Student: The target is a two-component sensor histidine kinase from Cyanophyceae, with this sequence: MSRFLYETSISYKGYLIIPFLLARMGGQMIYSYALLAEEGYKNDLHKAINPSEICSNNLKEMIKIAQQHINEQEKSSDLEKNDYFEERYTYQNNLIIIHQEYQKCFYDHYPPNELRNIAAPTLFLDANDCMNWIQQKLSRHQVKWA

The starting binder is an antibody Fv: VH: DVQLQESGPSLVKPSQTLSLTCSVTGDSVDSDAYSWIRKFPGNRLEYMGYVSLSGSTYYNPSLKSRISITRDTSKNQYYLDLNSVTTEDTATYYCANYGLEYWGQGTLVTVSA VL: DIVLTQSPATLSVTPGNSVSLSCRASQSVSNFFHWYQQKSHESPRLLIKAASELSSGIPSRFSGSGSGTDFTLSINSVETEDFGMYFCQQGRRNPLTFGGGTKLEIK

Folding the sequences together gives this model.
């Protein structure tokens, strides 16, 4: 079953690099990647699938290729104080990204096979409340489909 | 042992859609990425595109919006649709896995008025 | 697109002699480079994968070498069943591309 490998994702210069298995070749795994951009749809690379068009049979090399492509965008290399993707979790192969802004917490939620944000527009007081609510939501959904 | 077999018409008229089926046995069609390749008269091979493990697709820019590759996991098949064909689309069409390790036998499709 | 240039286009050889086929890529493909044989009325057959790895069931008289942009397929002591077309192919960058082929024929 194919899915995004959210657990192997790397945050880099305002992007989240998300590897996935593209194919097999001679018993070797062939990887590709997707990008999420902190600017969302204002950034042409948001949700782009392998804009470098290069694949690799090595996960670490695939990440390096993605990083090099990001570097070629001539984007300012300012050190950001707040990493948009820093507080992220995986749960049952879902990606959860937590955003803390003063007294409010909200989240993004990406399912295992799709880069479609399905998060509810709900605000929480802290990240623990957000994660507990999400875990309960995923458990009920899993039961409904079993 | 993975086996692939193309099926579809051998003759298509210009401006019609060329539709081919690849039947996969020995593996699930969603356990690898699967491709279409064609060989023109004169021995030129062209990679047409693939459907990935996730069901996403890649198409050769040379075919632009004329090509569609789809799959049906319940039938263990994947498909090629090539729209608006001309005589220049006359070729032997092959299905294969992404790594091009396993090929179908090929099917000659002639586009002629 | 990465262009693969095969040379020569036709190679005539007496069985028992050895030959080398050349393929040059317009930009580096690392070792994501493969060789195929195609005989008349058959599908392509993978000979060499990853520049130098012999595919299962392929006789040891076939070998591949090279990396980056320059690749060679060698056939030591050509046999009568070896005659046909040979194609190189790169898998590094989409679209995947093939060389124009080398026809190996009896001298």
């Amino acid at each position: 079953m194919s899915r995004f490998l959210y657990e192997t994702s790397i945050s880099y210069k305002g992007y989240l690099i998300i590897p996935f298995l593209l194919a097999r070749m001679g018993g070797q795994m062939i990887y590709s990647y997707a990008l999420l951009a902190e600017e969302g749809y204002k950034n042409d690379l948001h949700k782009a699938i392998n804009p470098s068009e290069i694949c690799s049979n090595n996960l670490k090399e695939m990440i390096k290729i993605a990083q090099q492509h990001i570097n070629e965008q001539e984007k300012s290399s300012d050190l950001e104080k707040n990493d948009y993707f820093e507080e992220r979790y995986t749960y049952q192969n879902n990606l959860i990204i937590i955003h803390q802004e003063y007294q409010k917490c909200f989240y993004d939620h990406y399912p295992p096979n799709e880069l479609r944000n399905i998060a509810a527009p709900t605000l929480f007081l802290d990240a623990n409340d957000c994660m507990n609510w999400i875990q309960q939501k995923l458990s009920r959904h899993q039961v409904k489909w079993a | 042992d993975v086996q692939l077999q193309e099926s579809g018409p051998s003759l298509v008229k210009p401006s019609q859609t060329l539709s081919l089926t690849c039947s996969v046995t020995g593996d699930s069609v969603d356990s690898d990425a699967y491709s279409w390749i064609r060989k023109f008269p004169g021995n030129r091979l062209e990679y047409m595109g693939y459907v990935s493990l996730s069901g996403s697709t890649y198409y050769n820019p040379s075919l632009k919006s004329r090509i569609s590759i789809t799959r049906d996991t319940s039938k263990n098949q994947y498909y090629l649709d090539l729209n608006s064909v001309t005589t220049e689309d006359t070729a032997t069409y092959y299905c294969a896995n992404y790594g091009l390790e396993y090929w179908g036998q090929g099917t000659l499709v002639t586009v002629s008025a | 697109d990465i262009v693969l240039t095969q040379s020569p286009a036709t190679l005539s050889v007496t069985p028992g002699n050895s030959v080398s086929l050349s393929c040059r890529a317009s930009q580096s493909v690392s070792n994501f480079f493969h060789w195929y044989q195609q005989k008349s009325h058959e599908s392509p057959r993978l000979l060499i994968k990853a520049a130098s790895e012999l595919s299962s069931g392929i006789p040891s008289r076939f070998s591949g070498s090279g990396s980056g942009t320059d690749f060679t397929l060698s056939i030591n002591s050509v046999e009568t069943e070896d005659f046909g077309m040979y194609f190189c192919q790169q898998g590094r960058r989409n679209p995947l591309t093939f060389g124009g082929g080398t026809k190996l024929e009896i001298k």

How does it sit on the target?

Tutor: The model cannot place it with any confidence. All structures and binding outcomes here come from structure prediction, not from measurement. H: and L: mark the binder's heavy and light chains, target residues have no prefix, and numbering is sequential along each chain.

Student: What does the first trial, L:N94->L in CDR-L3, do?

Tutor: It ranks better and becomes the best design so far. The backbone of L:L94 hydrogen-bonds to the backbone of target E53. Asparagine could make that bond too, and without a reliable starting pose, the contacts do not explain leucine's advantage.

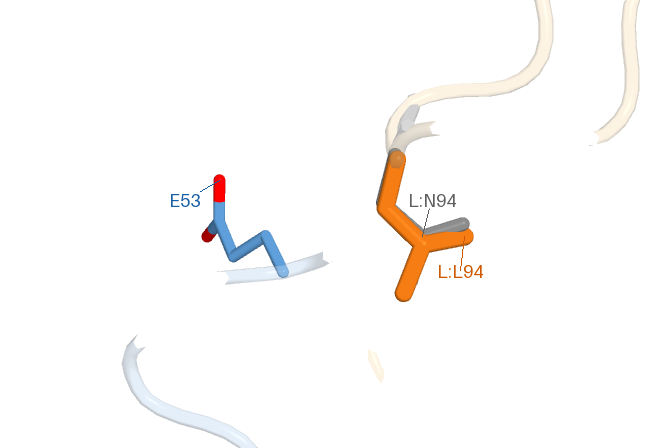
L:N94->L beside target E53, with the old side chain in gray, the new one in orange and the target in blue. These views use one predicted model apiece and draw its polar contacts as dashes; the discussion ignores those that don't recur across predictions.

Student: What about H:D32->G + L:L94->G?

Tutor: The pair ranks far worse and is dropped. Beforehand, H:D32 in CDR-H1 grazes target A23 and R24, and L:L94 bonds to E53; afterward, the binder has no dependable placement. Glycine may make the loops too flexible, but neither substitution can be blamed alone.

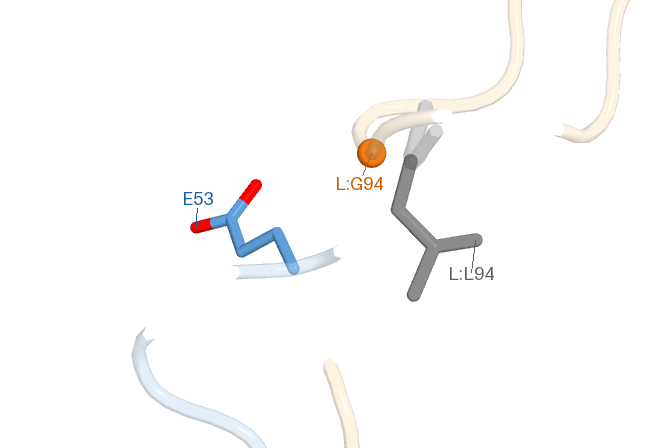
L:L94->G beside target E53.

Student: How does H:S56->Y in CDR-H2 fare?

Tutor: It is computed to be favorable and is carried forward. The serine makes no consistent contact, whereas tyrosine lies against target F4 and I49 and hydrogen-bonds to the backbone of L115. The larger side chain probably helps by reaching a hydrophobic patch that serine cannot cover.

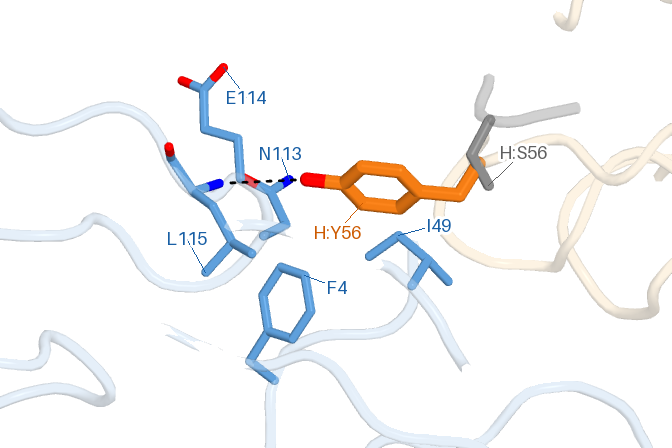
H:S56->Y with target F4, I49, N113, E114 and L115.

Student: And H:Y98->F in CDR-H3?

Tutor: It ranks about the same, so tyrosine stays. Either ring rests on target L22 and A23, which suggests that the hydroxyl adds little in this design.

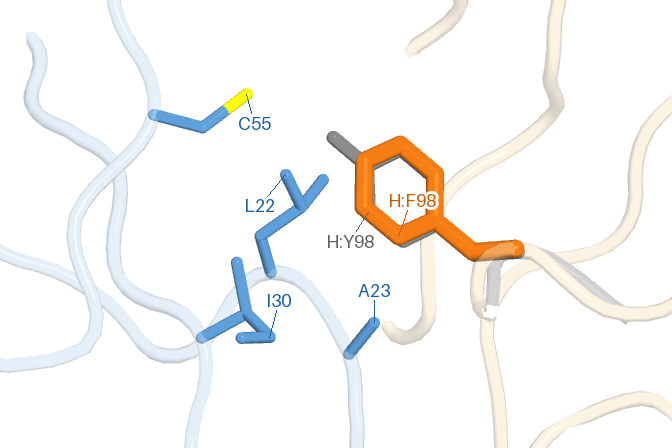
H:Y98->F with target L22, A23, I30 and C55.

Student: What happens with H:Y56->I?

Tutor: Predicted binding is essentially unchanged, and H:Y56 is retained. Isoleucine still covers target F4 and I49 and adds F20, but lacks the bond to L115. Nearby, H:L53 trades its packing against target S2 for a hydrogen bond from its own backbone. Since tyrosine and isoleucine serve about equally, hydrophobic coverage seems to be the useful feature here.

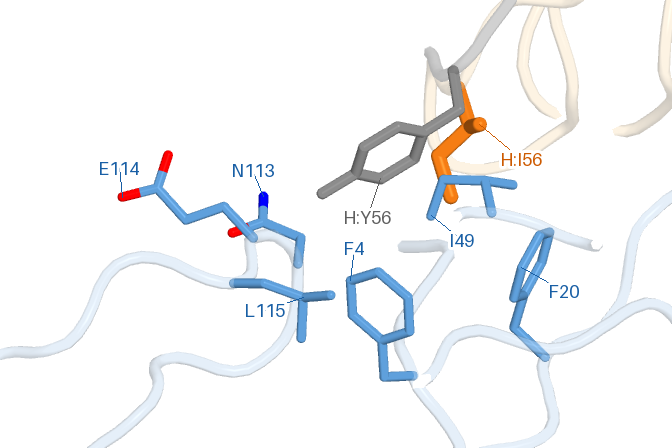
H:Y56->I among target F4, F20, I49 and L115.

Student: In the same loop, what does H:L53->S do?

Tutor: It gives a far better predicted binder, now the best design so far. Leucine presses against target S2, L21, L22 and A23, while serine instead hydrogen-bonds to S2. Elsewhere, H:Y98 gains contact with target I30 and the framework residue L:L46 with M25, although H:D32 loses a bond to the backbone of R24. Perhaps removing bulk lets the binder settle more closely at other points.

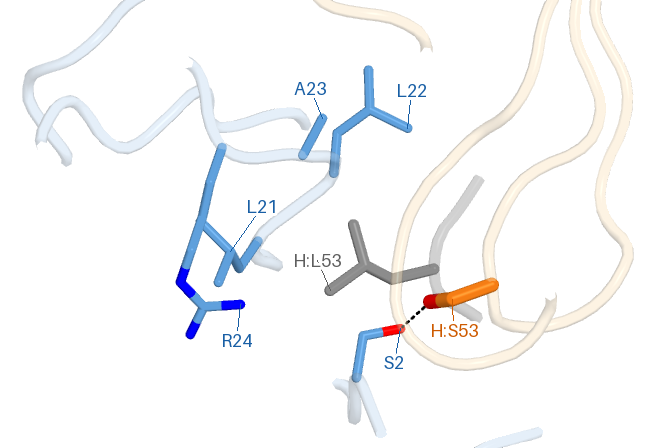
H:L53->S with target S2, L21, L22, A23 and R24.

Student: How does L:L94->F compare?

Tutor: It ranks worse, so leucine remains. Phenylalanine keeps the backbone bond and packing with target E53 and also reaches C55. However, H:A33 loses contact with target L22, and H:S53 loses its bond to S2. The ring may shift the binder, gaining a local contact at the heavy chain's expense.

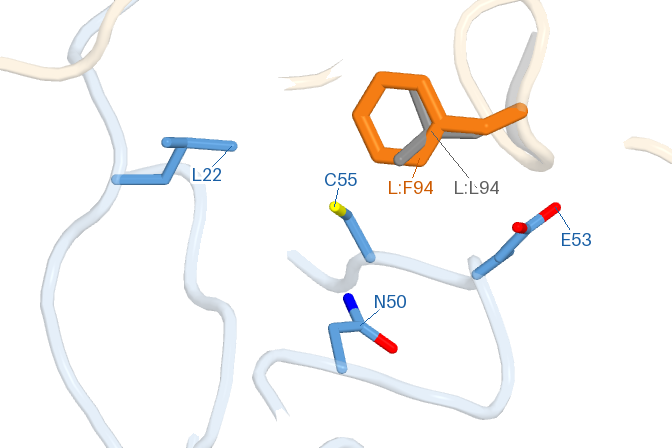
L:L94->F with target L22, N50, E53 and C55.

Student: What about its neighbor, with L:R93->Y?

Tutor: That is computed to be unfavorable and is not kept. Arginine and tyrosine both lean on target I54, so the contacts offer no explanation for the drop.

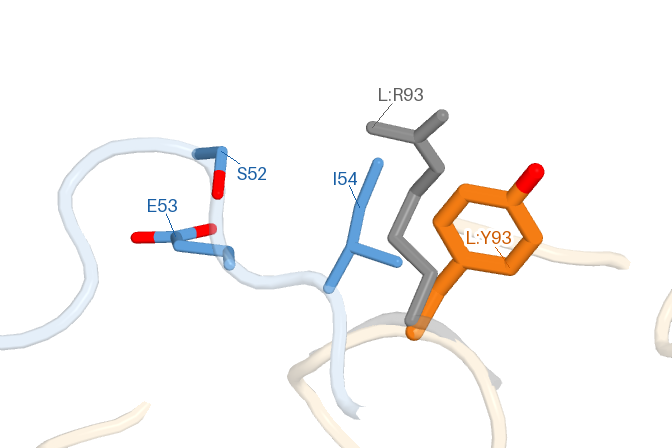
L:R93->Y beside target S52, E53 and I54.

Student: What comes of H:Y50->E in CDR-H2?

Tutor: The design is expected to be a far weaker binder and is set aside. Tyrosine sits against target L22, which glutamate hardly reaches. The likely cost is replacing an aromatic surface with a charged group beside a hydrophobic side chain.

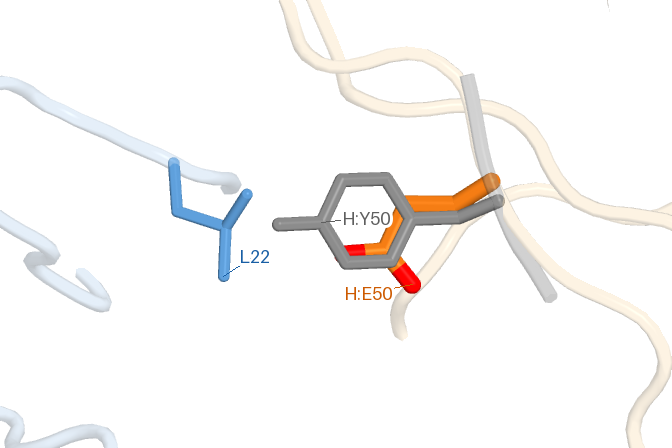
H:Y50->E beside target L22.

Student: And L:R93->K?

Tutor: The ranking hardly moves, and arginine stays. In place of arginine's packing against target I54, lysine hydrogen-bonds to the backbone of S52. Taken with the tyrosine trial, this suggests that a flexible, positively charged side chain suits the position.

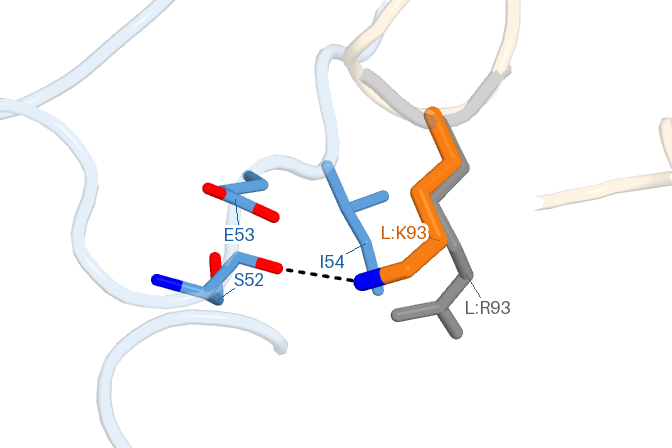
L:R93->K beside target S52, E53 and I54.

Student: What does L:R92->I do, also in CDR-L3?

Tutor: It makes the design far less likely to bind, by the model, and is discarded. Arginine packs against target I54, forms a salt bridge with E61, and bonds to the backbone of C55 through both its side chain and its backbone. Isoleucine retains only the bond between backbones, and H:A33 also loses contact with target L22. A short, nonpolar side chain apparently cannot replace arginine's reach, charge and hydrogen-bond donors.

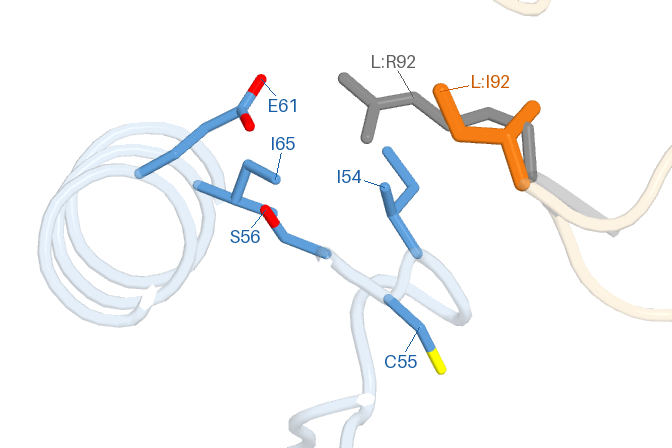
L:R92->I with target I54, C55, S56, E61 and I65.

Student: How does H:S54->M + H:Y98->F turn out?

Tutor: It ranks better, and both substitutions enter the best design so far. In CDR-H2, H:S54 only brushes target S2 and N113, whereas methionine fits against S2, R3, F4, F20 and N113. H:F98 keeps the tyrosine's contacts with target L22, A23 and I30 and adds C55, while H:D32 regains its bond to the backbone of R24. Methionine's long, flexible side chain plausibly helps by reaching the target's phenylalanines. Still, the neutral result for H:Y98->F comes from an earlier design, so the credit cannot be cleanly divided.

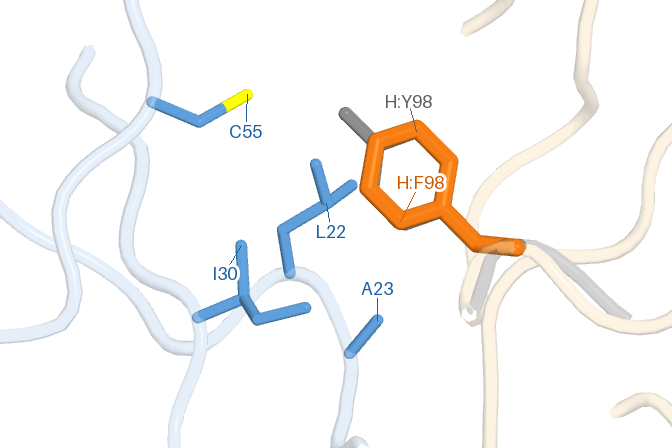
H:Y98->F among target L22, A23, I30 and C55.

Student: What about H:M54->S + H:G99->V?

Tutor: This is a poorer predicted binder, so neither is adopted. Serine exchanges methionine's broad packing for a hydrogen bond to the backbone of target S2. In CDR-H3, valine rests on target M25, where glycine only skims R24 and M25. Meanwhile H:D32 loses its contacts with target A23 and R24, and H:F98 loses I30. The missing methionine, crowding by valine, or both could be responsible.

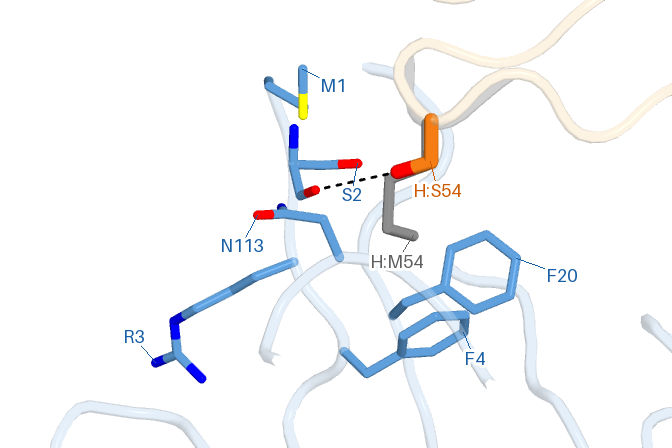
H:M54->S with target S2, R3, F4, F20 and N113.

Student: And H:M54->S + L:L94->N?

Tutor: Together they rank far worse, leaving the best design so far unchanged. Serine hydrogen-bonds to target S2, but again gives up methionine's packing. Asparagine keeps leucine's backbone bond and packing with target E53. L:F32 gains contact with target C55, yet H:D32 loses A23 and R24, and H:A33 loses L22. Both trials that remove the methionine disturb H:D32, hinting that it helps position CDR-H1, although neither isolates its effect.

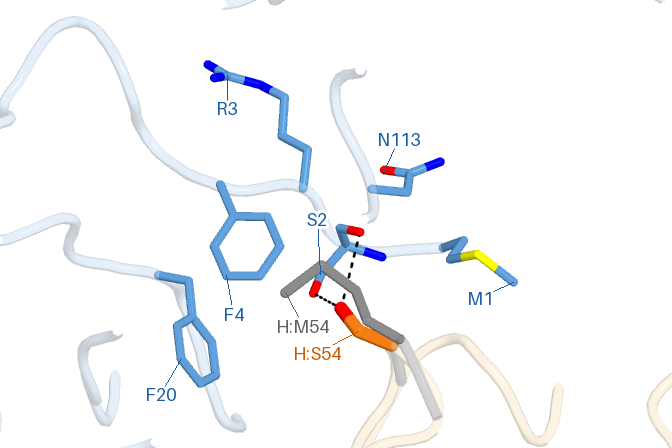
H:M54->S near target M1, S2, R3, F4, F20 and N113.

Student: What is the result of L:F32->M in CDR-L1?

Tutor: It is about as likely to bind, by the model, and phenylalanine is kept. The ring contacts target S56 and N57, while methionine contacts C55 and S56. L:N31 gains a hydrogen bond to target N57 as H:F98 loses C55, so the changes may offset each other.

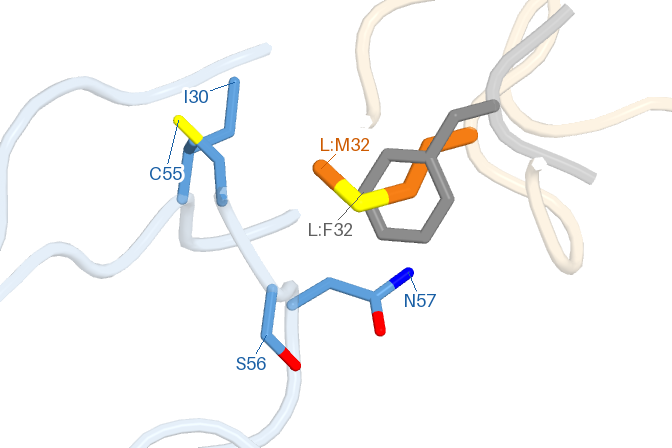
L:F32->M with target I30, C55, S56 and N57.

Student: Where does that leave the design?

Tutor: The overall best carries H:L53->S + H:S54->M + H:S56->Y + H:Y98->F + L:N94->L. It ranks far better than the start, and its interface is confidently predicted.

Its sequence is: VH: DVQLQESGPSLVKPSQTLSLTCSVTGDSVDSDAYSWIRKFPGNRLEYMGYVSSMGYTYYNPSLKSRISITRDTSKNQYYLDLNSVTTEDTATYYCANFGLEYWGQGTLVTVSA VL: DIVLTQSPATLSVTPGNSVSLSCRASQSVSNFFHWYQQKSHESPRLLIKAASELSSGIPSRFSGSGSGTDFTLSINSVETEDFGMYFCQQGRRLPLTFGGGTKLEIK

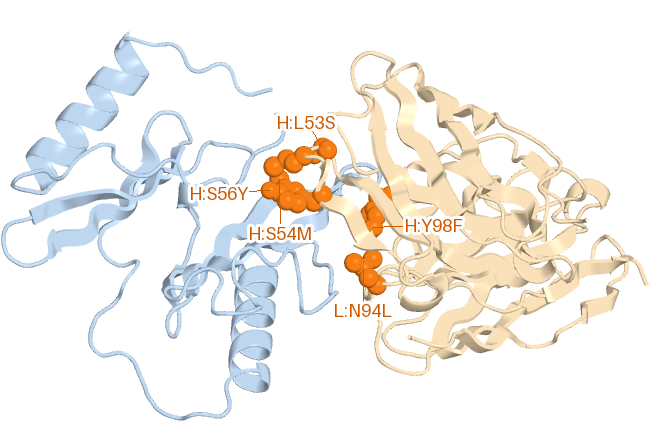
The whole final complex, with the target in pale blue, the binder in pale orange and the side chains that differ from the start as orange spheres.

Student: What does this target want from a binder?

Tutor: The predictions favor covering its hydrophobic surfaces with the heavy chain. Around target F4, F20 and I49, that means tyrosine or isoleucine at H:56, and probably methionine at H:54, whose benefit appears together with H:F98. Around target L22, it means aromatic rings at H:50 and H:98. Alongside these larger residues, H:53 does much better as a small, polar serine than as leucine.

On the light chain, they favor CDR-L3 bonding to the target backbone at E53 and C55, with arginine at L:92 reaching E61. Arginine or lysine suits L:93, leucine is the preferred residue among those tried at L:94, and L:32 accepts phenylalanine or methionine.

They argue against glutamate at H:50, isoleucine at L:92, tyrosine at L:93, phenylalanine at L:94, and paired glycines at H:32 and L:94. They also disfavor serine at H:54 combined with either valine at H:99 or asparagine at L:94.